The starting design was a minibinder of 63 residues, folded into three helices and set against the strands and neighbouring loops of its target, a WGR domain-containing protein from Kibdelosporangium. None of the binders described here was made or assayed; all structures and binding effects are computed predictions.

Target sequence: MRDLIVASWQKRVTWRRIRPVVKALDARQGTVLRDRRYGGRLVAPGRGITSIRQCSEDEAVEHLLEAAAKAGYGEHQVIMNGRKRSLTFEPPDGLPFLWIEFFPAGTPIRGRGPTPVPDGHTGIVFSFG

Starting design: NREKKEEALFKEMAKKIDEIKAKGLSPQEKDEKLAKDYSKVKPKYFDEDLGAYFIQFLKKLRQ

Modelled complex:
């Protein structure tokens, strides 16, 4: 399906749908290294937020699972790629797709920010779409 | 040139998605395979974090 090309108004609608989820998940908590909105001819509308938080990975996961449930997300899945843990959700109608990646202390966060993640911290990358 | 790299990435990932769908995997296994395949394919085309592209592929996989 060619859903990669989105009308300009649909782009703005998508970003408005994402904003309350960003707030509900407190996605900008900690030190925000990157916060970008996406959308273009080949790139569907979305938002990415990268942060470093002063907590353990387990604490971050527990907090974000609770916040996602309160925001209306249903069942989640834990996805492993090497040592990297991610959370994914089946979004209900009206909520954006959500993928959350966790980077433990001592690992680099790809692309931007301090590398590696400092001791006592967890790197978190949110992908909304 | 960026647009051509995007088209190439999308073409290769479309093939991977078709292959994943053909394998009779559980939903969790499909998402996991997609994430692993993307982490190998994306670096061929871009050296930056492009999470928005991954979400597009996830949507296509779950169609």
């Amino acid at each position: 399906m060619r859903d990669l090309i989105v009308a300009s108004w649909q782009k703005r609608v998508t970003w408005r749908r994402i904003r309350p989820v960003v707030k509900a998940l407190d996605a900008r908590q900690g030190t925000v290294l990157r916060d970008r909105r996406y959308g273009g001819r080949l790139v569907a509308p979305g938002r990415g937020i990268t942060s470093i938080r002063q907590c353990s990975e387990d604490e971050a996961v527990e907090h974000l699972l609770e916040a996602a449930a309160k925001a209306g997300y249903g069942e989640h899945q834990v996805i492993m790629n090497g040592r990297k843990r991610s959370l994914t959700f089946e979004p209900p109608d009206g909520l954006p797709f959500l993928w959350i990646e966790f980077f433990p202390a001592g690992t680099p966060i790809r692309g931007r920010g301090p590398t590696p993640v400092p001791d006592g911290h967890t790197g978190i990358v949110f992908s909304f779409g | 040139n960026r647009e051509k790299k995007e088209e190439a990435l999308f073409k290769e990932m479309a093939k991977k998605i078709d292959e994943i769908k053909a394998k009779g995997l559980s939903p969790q296994e499909k998402d996991e395979k997609l994430a692993k395949d993307y982490s190998k394919v994306k670096p061929k085309y871009f050296d930056e974090d492009l999470g928005a592209y991954f979400i597009q592929f996830l949507k296509k996989l779950r169609q």

On helix 1 of the binder, E3 and E7 formed salt bridges with target R41, and F10 rested against target L42. Helix 2 ran along target Q77, I79, N81 and W99. Helix 3 laid F54, I55 and L58 over an aromatic patch formed by target F97 and W99, while its R62 paired with target E90. Each step mutated the baseline, meaning the best design up to that point.

Step 1, E3L, scored level with the starting design, which remained the baseline. The leucine on helix 1 met target L42, but the salt bridges from binder E3 and E7 to target R41 disappeared. A nonpolar contact seems to have been a roughly even trade for the charge pairing.

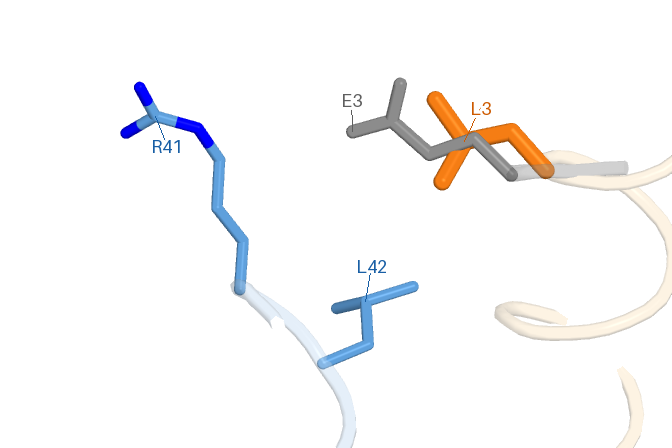
E3L beside target R41 and L42, with the old side chain in gray, the new one in orange and target residues in blue. In every panel, a dashed line is a polar contact in that particular model; the text counts only contacts that most of the models share.

Step 2, E32I/K59I, underperformed in silico. Binder position 32 still lay against target I79, and position 59 against target F97, but isoleucine could not donate the hydrogen bond that lysine had made to the backbone of target G129. Binder A35 and L58 also came away from target W99. Either mutation could have been responsible.

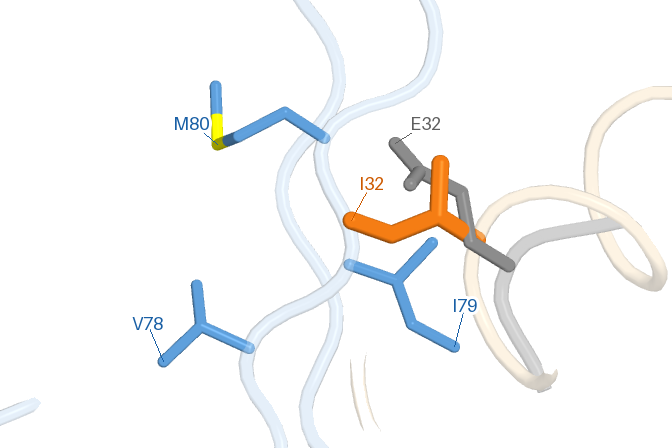
E32I with target V78, I79 and M80.

In step 3, S39L/G51Y/Q63N scored far below the baseline, and the binder could no longer be placed reliably. Binder S39 had hydrogen-bonded to target N81, G51 had grazed target S127, and Q63 had lacked a consistent partner. A tyrosine may not fit where glycine sat on helix 3, but the mutations cannot be judged separately.

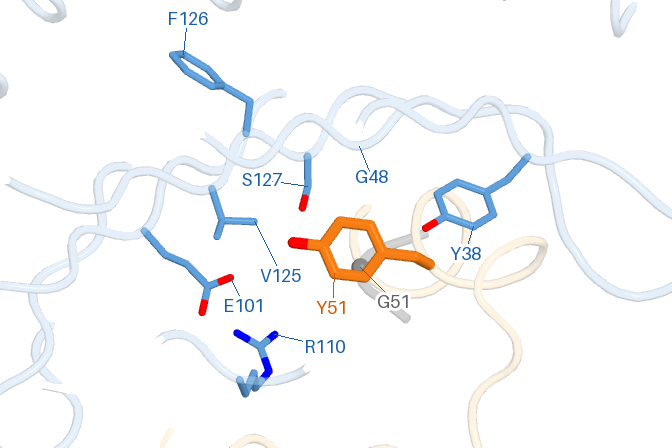
G51Y, overlaid on the earlier design's pose, among target Y38, G48, E101, R110, V125, F126 and S127.

D31N/F57L, step 4, was predicted to diminish binding sharply. Binder D31 had only skimmed the target, whereas N31 hydrogen-bonded to target Q77 and leaned on I79 and W99. Elsewhere, binder E7 lost target R41 and binder K36 lost target N81. These shifts hardly explain so large a drop. Position 57 had no lasting target contact in either form, so its phenylalanine may have supported the binder's own fold.

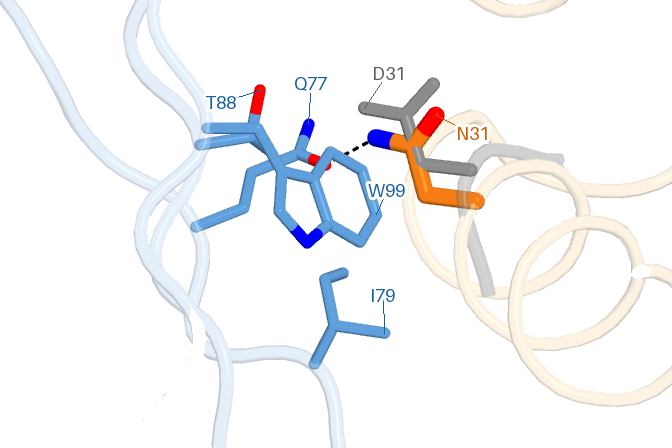
D31N with target Q77, I79, T88 and W99.

Step 5, E6F, left predicted binding essentially unchanged and was not kept. The ring settled on target L42, which the glutamate had only brushed, while binder E7 lost its salt bridge to target R41. The trade resembled that of step 1.

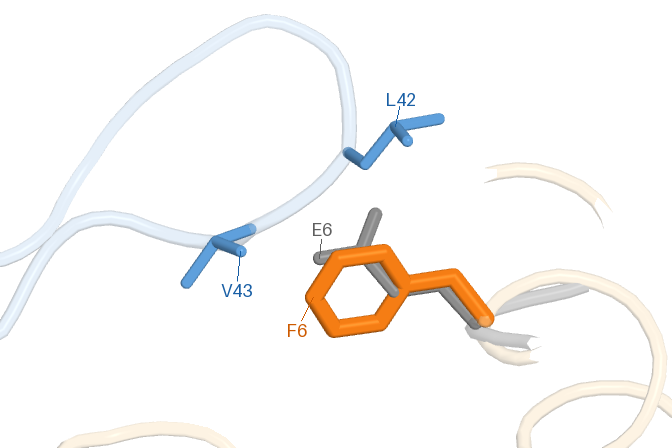
E6F next to target L42 and V43.

Step 6 combined E6N/E48K/Q56M and underperformed badly in silico, yielding no dependable binding pose. Of the replaced residues, only binder Q56 had been firmly engaged, lying against target V43 and hydrogen-bonding to the backbone of A44. Methionine lacks the amide for such a bond, although the charge reversal in the binder's loop or the helix 1 mutation may also have contributed.

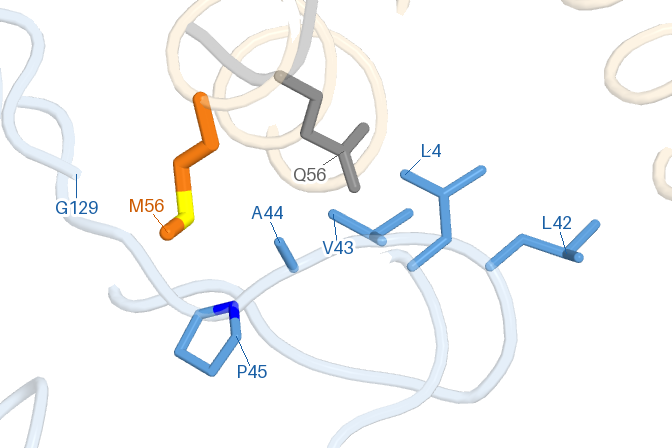
Q56M, overlaid on the earlier design's pose, with target L4, L42, V43, A44, P45 and G129.

With A35R/K60I in step 7, the design scored far below the baseline and again had no trustworthy pose. Binder A35 had sat against target W99, whereas K60 had made no persistent contact. A long, charged side chain in alanine's place was a plausible cause, but this pair alone could not establish that.

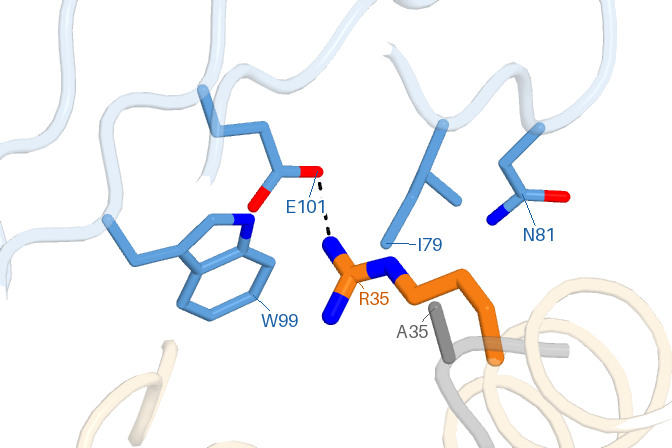
A35R with target I79, N81, W99 and E101.

Step 8, L58R, was predicted to diminish binding. The leucine on helix 3 had covered target F97 and W99; the arginine instead lay along target T88 and paired with E90. Binder A35 lost its hold on W99 as well. New charge pairing apparently did not repay the uncovering of aromatic surface.

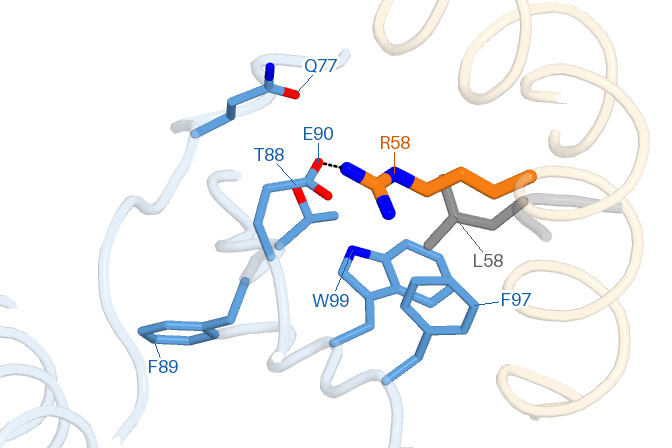
L58R among target Q77, T88, F89, E90, F97 and W99.

Step 9 made A35R alone, and it scored below the baseline. The arginine kept contact with target W99, reached I79 and N81, and formed a salt bridge with E101. However, it also approached the positive target K84, and binder L58 slipped off W99, so repulsion and crowding may have outweighed the gains. The drop was smaller than in step 7, suggesting that K60I had added harm there.

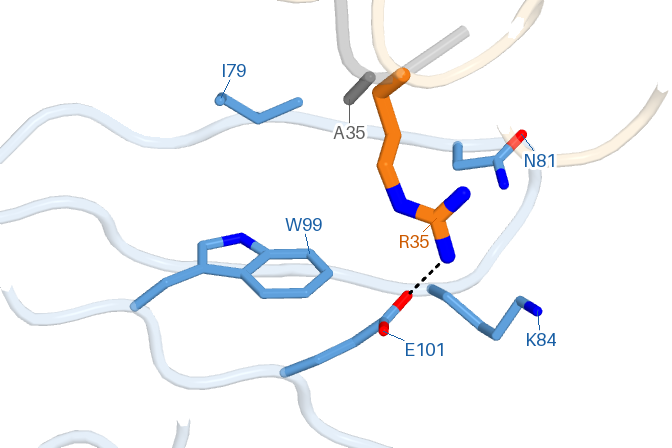
A35R with target I79, N81, K84, W99 and E101.

In step 10, K42E outperformed the starting design in silico and became the baseline. The lysine on helix 2 had had no regular partner, whereas the glutamate formed a salt bridge with target R110. Binder E48 also paired with target R36, and binder E6 met target V43, although binder R2 moved close to the similarly charged R36. Replacing a positive charge with a negative one probably suited this arginine-rich part of the target.

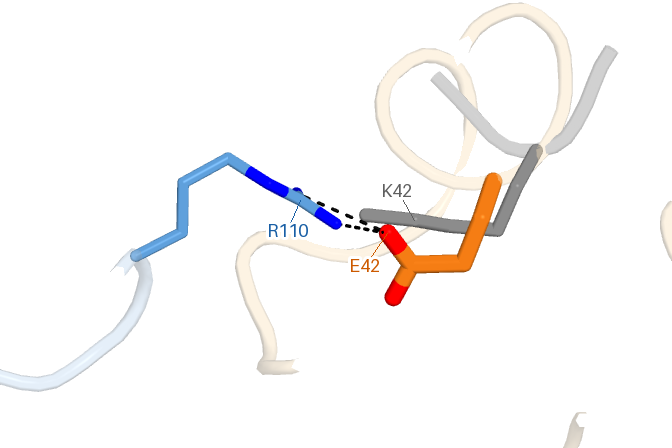
K42E beside target R110.

Step 11, D47P/D49E, scored below the new baseline. In the binder's loop, D47 had paired with target R110 and shared a backbone hydrogen bond with G111; proline, which has neither a charge nor a backbone NH, kept neither interaction. Binder position 49 left target T50, R110 and V125 for salt bridges with R34 and R36, while binder E48 lost R36. The rearranged loop seems to have given up more than it gained.

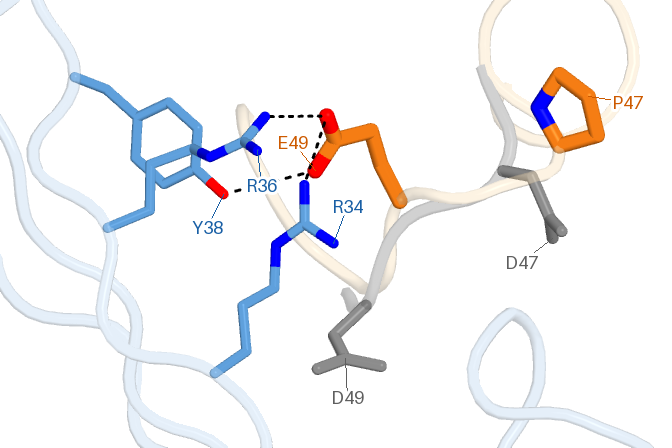
D49E and D47P with target R34, R36 and Y38, the old binder overlaid on the new pose.

D31A, in step 12, underperformed in silico. In this baseline, binder D31 rested on target I79 and W99, and the shorter alanine reached only I79. The nearby binder A35 also lost W99, so poorer coverage of the tryptophan is a likely explanation.

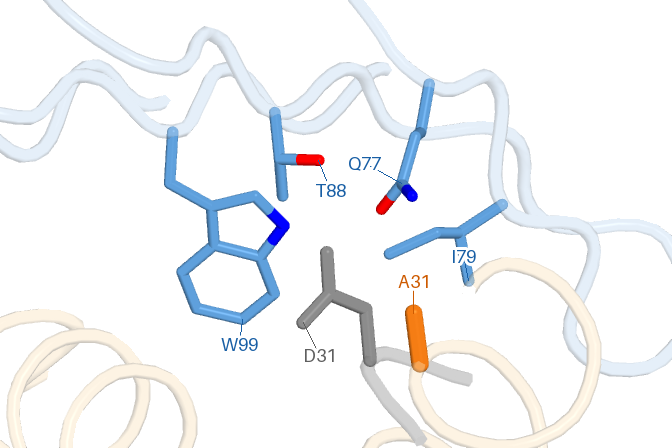
D31A with target Q77, I79, T88 and W99.

Step 13, E3Y/Q28L/G51T, was predicted to diminish binding greatly. Binder position 3 exchanged its salt bridge with target R41 for contact with L42, a trade tolerated in step 1. Binder L28 touched target Q77 and I79 but lost glutamine's hydrogen bond to the V78 backbone, and binder T51 added bulk with only glancing contacts. Those two mutations were the likelier causes, though neither was isolated.

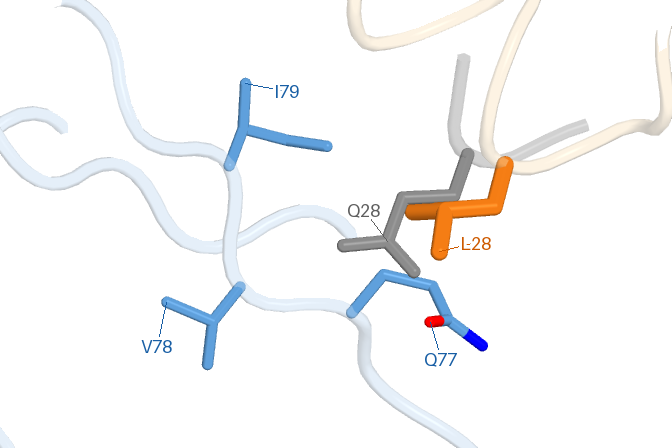
Q28L against target Q77, V78 and I79.

Step 14, D31N alone, scored below the baseline. The asparagine hydrogen-bonded to target Q77 but withdrew from I79 and W99, and binder A35 again lost W99. As in step 12, exposing this nonpolar surface may have been the cost. The steeper fall in step 4 hints that F57L was harmful too, although the baselines differed.

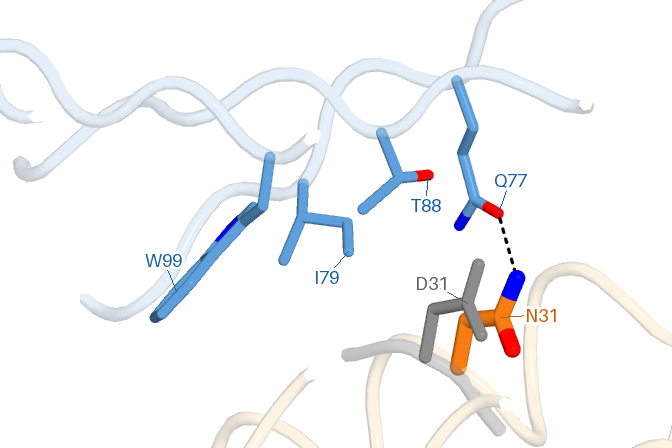
D31N near target Q77, I79, T88 and W99.

In step 15, P27K/A35V/I55V was predicted to boost binding, and all three mutations were carried forward. Binder P27 had scarcely reached target Q77, whereas K27 formed salt bridges with target E75 and E90. Binder V35 spanned target I79 as well as W99, adding nonpolar bulk without arginine's length or charge. The smaller binder V55 retained target F97, S127 and G129 but let go of L98 and F128. The new charge pairs and fuller packing on helix 2 are plausible reasons, but the credit belongs to the set.

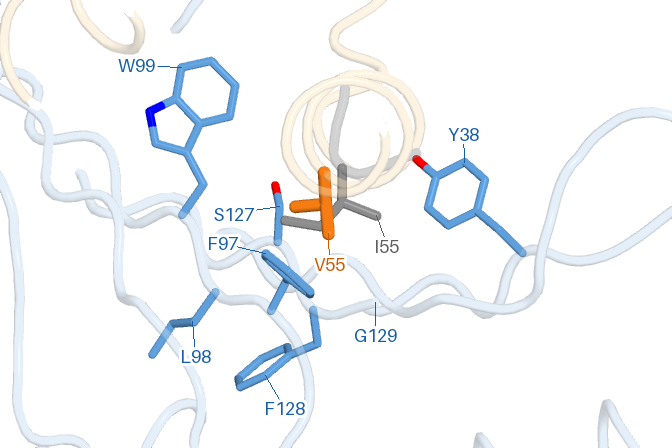
I55V among target Y38, F97, L98, W99, S127, F128 and G129.

Step 16, D31A/A52P, scored above the baseline and replaced it. Binder A52 had touched target Y38, and proline extended that contact to R47 and S127. It sat near the start of helix 3, where a proline ring is generally well tolerated. Binder A31 gave up aspartate's hydrogen bond to target T88 and lay against Q77 and I79, while the binder's own Y38 moved onto target W99. Since D31A had underperformed alone in step 12, either the proline supplied the gain or the changed surroundings, now including V35, made alanine acceptable.

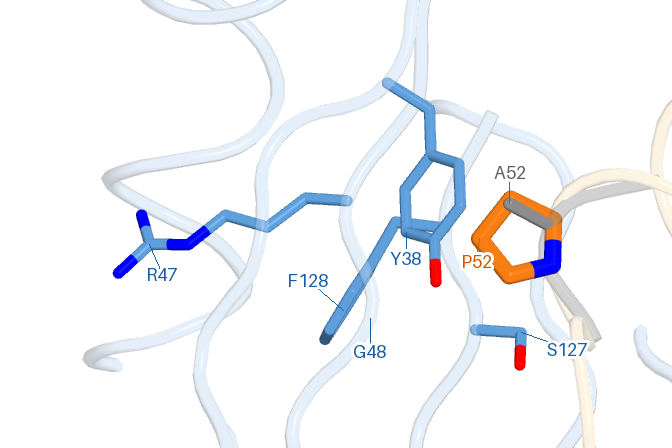
A52P with target Y38, R47, G48, S127 and F128.

Y38F/E42L, step 17, scored on a par with the baseline and was not adopted. Binder F38 covered target W99 as the tyrosine had, while binder L42 lost the salt bridge to target R110. Unless the mutations offset each other, neither the hydroxyl nor that bridge was essential here, and part of the benefit of K42E may have come from removing the lysine.

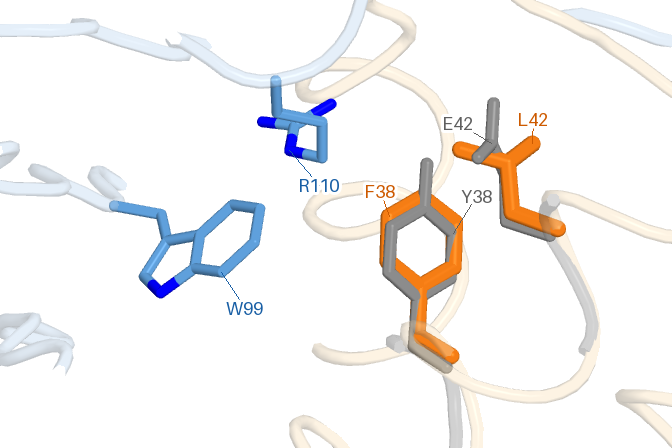
Y38F and E42L with target W99 and R110.

Step 18, Q28Y/Y38F/E48Q, underperformed in silico. Binder Y28 hydrogen-bonded to target E75 and Q77 but lost the bond to the V78 backbone, and binder F38 stayed on target W99. Binder E48 had paired with target R34, R36 and R112, whereas neutral glutamine managed only a hydrogen bond to R34. As Y38F had seemed tolerable in step 17, the lost charge or the change at position 28 was the more probable cause.

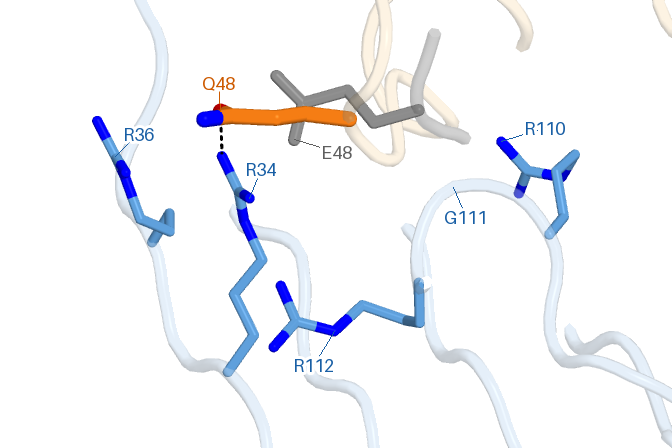
E48Q with target R34, R36, R110, G111 and R112.

The best design overall was the one from step 16, carrying P27K/D31A/A35V/K42E/A52P/I55V. It scored far above the starting design, and its interface was predicted with confidence.

Final design: NREKKEEALFKEMAKKIDEIKAKGLSKQEKAEKLVKDYSKVEPKYFDEDLGPYFVQFLKKLRQ

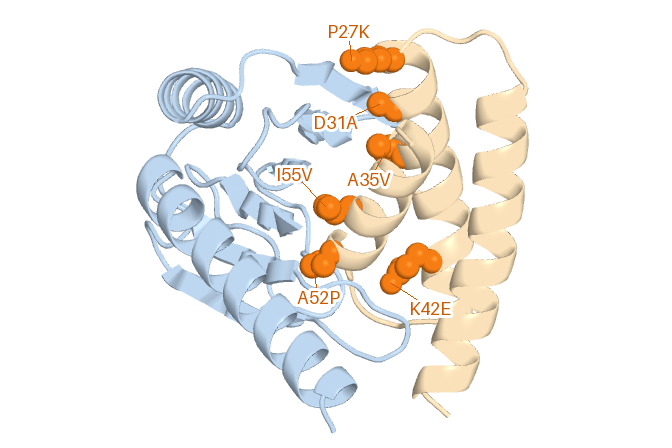
The whole final complex, with the target in pale blue, the binder in pale orange and the side chains that differ from the start as orange spheres.

Against this target, the predictions favored nonpolar cover over target I79, F97 and W99. The binder supplied it with compact side chains at 31 and 35, aromatic rings at 38 and 54, and aliphatic residues at 55 and 58, with a proline at 52 resting on target Y38. Around that core they favored complementary charge: binder K27 and R62 facing target E75 and E90, and acidic residues facing the arginine cluster of target R34, R36, R110 and R112. Binder E48 was central to that pairing, while position 42 appeared to accept glutamate or leucine and did less well with lysine. The best designs also kept binder Q28, Q56 and K59, which hydrogen-bonded to the target's backbone, although these were only ever mutated alongside other residues. Helix 1 was more forgiving, accepting a hydrophobic residue at 3 or 6 without gain.

The predictions disfavored arginine at binder positions 35 and 58 and asparagine at 31, along with combinations that enlarged G51, removed the charge of E48, reshaped the acidic loop or replaced F57 or K60. Above all, a new salt bridge or hydrogen bond did not improve predicted binding when it came at the cost of covering target W99.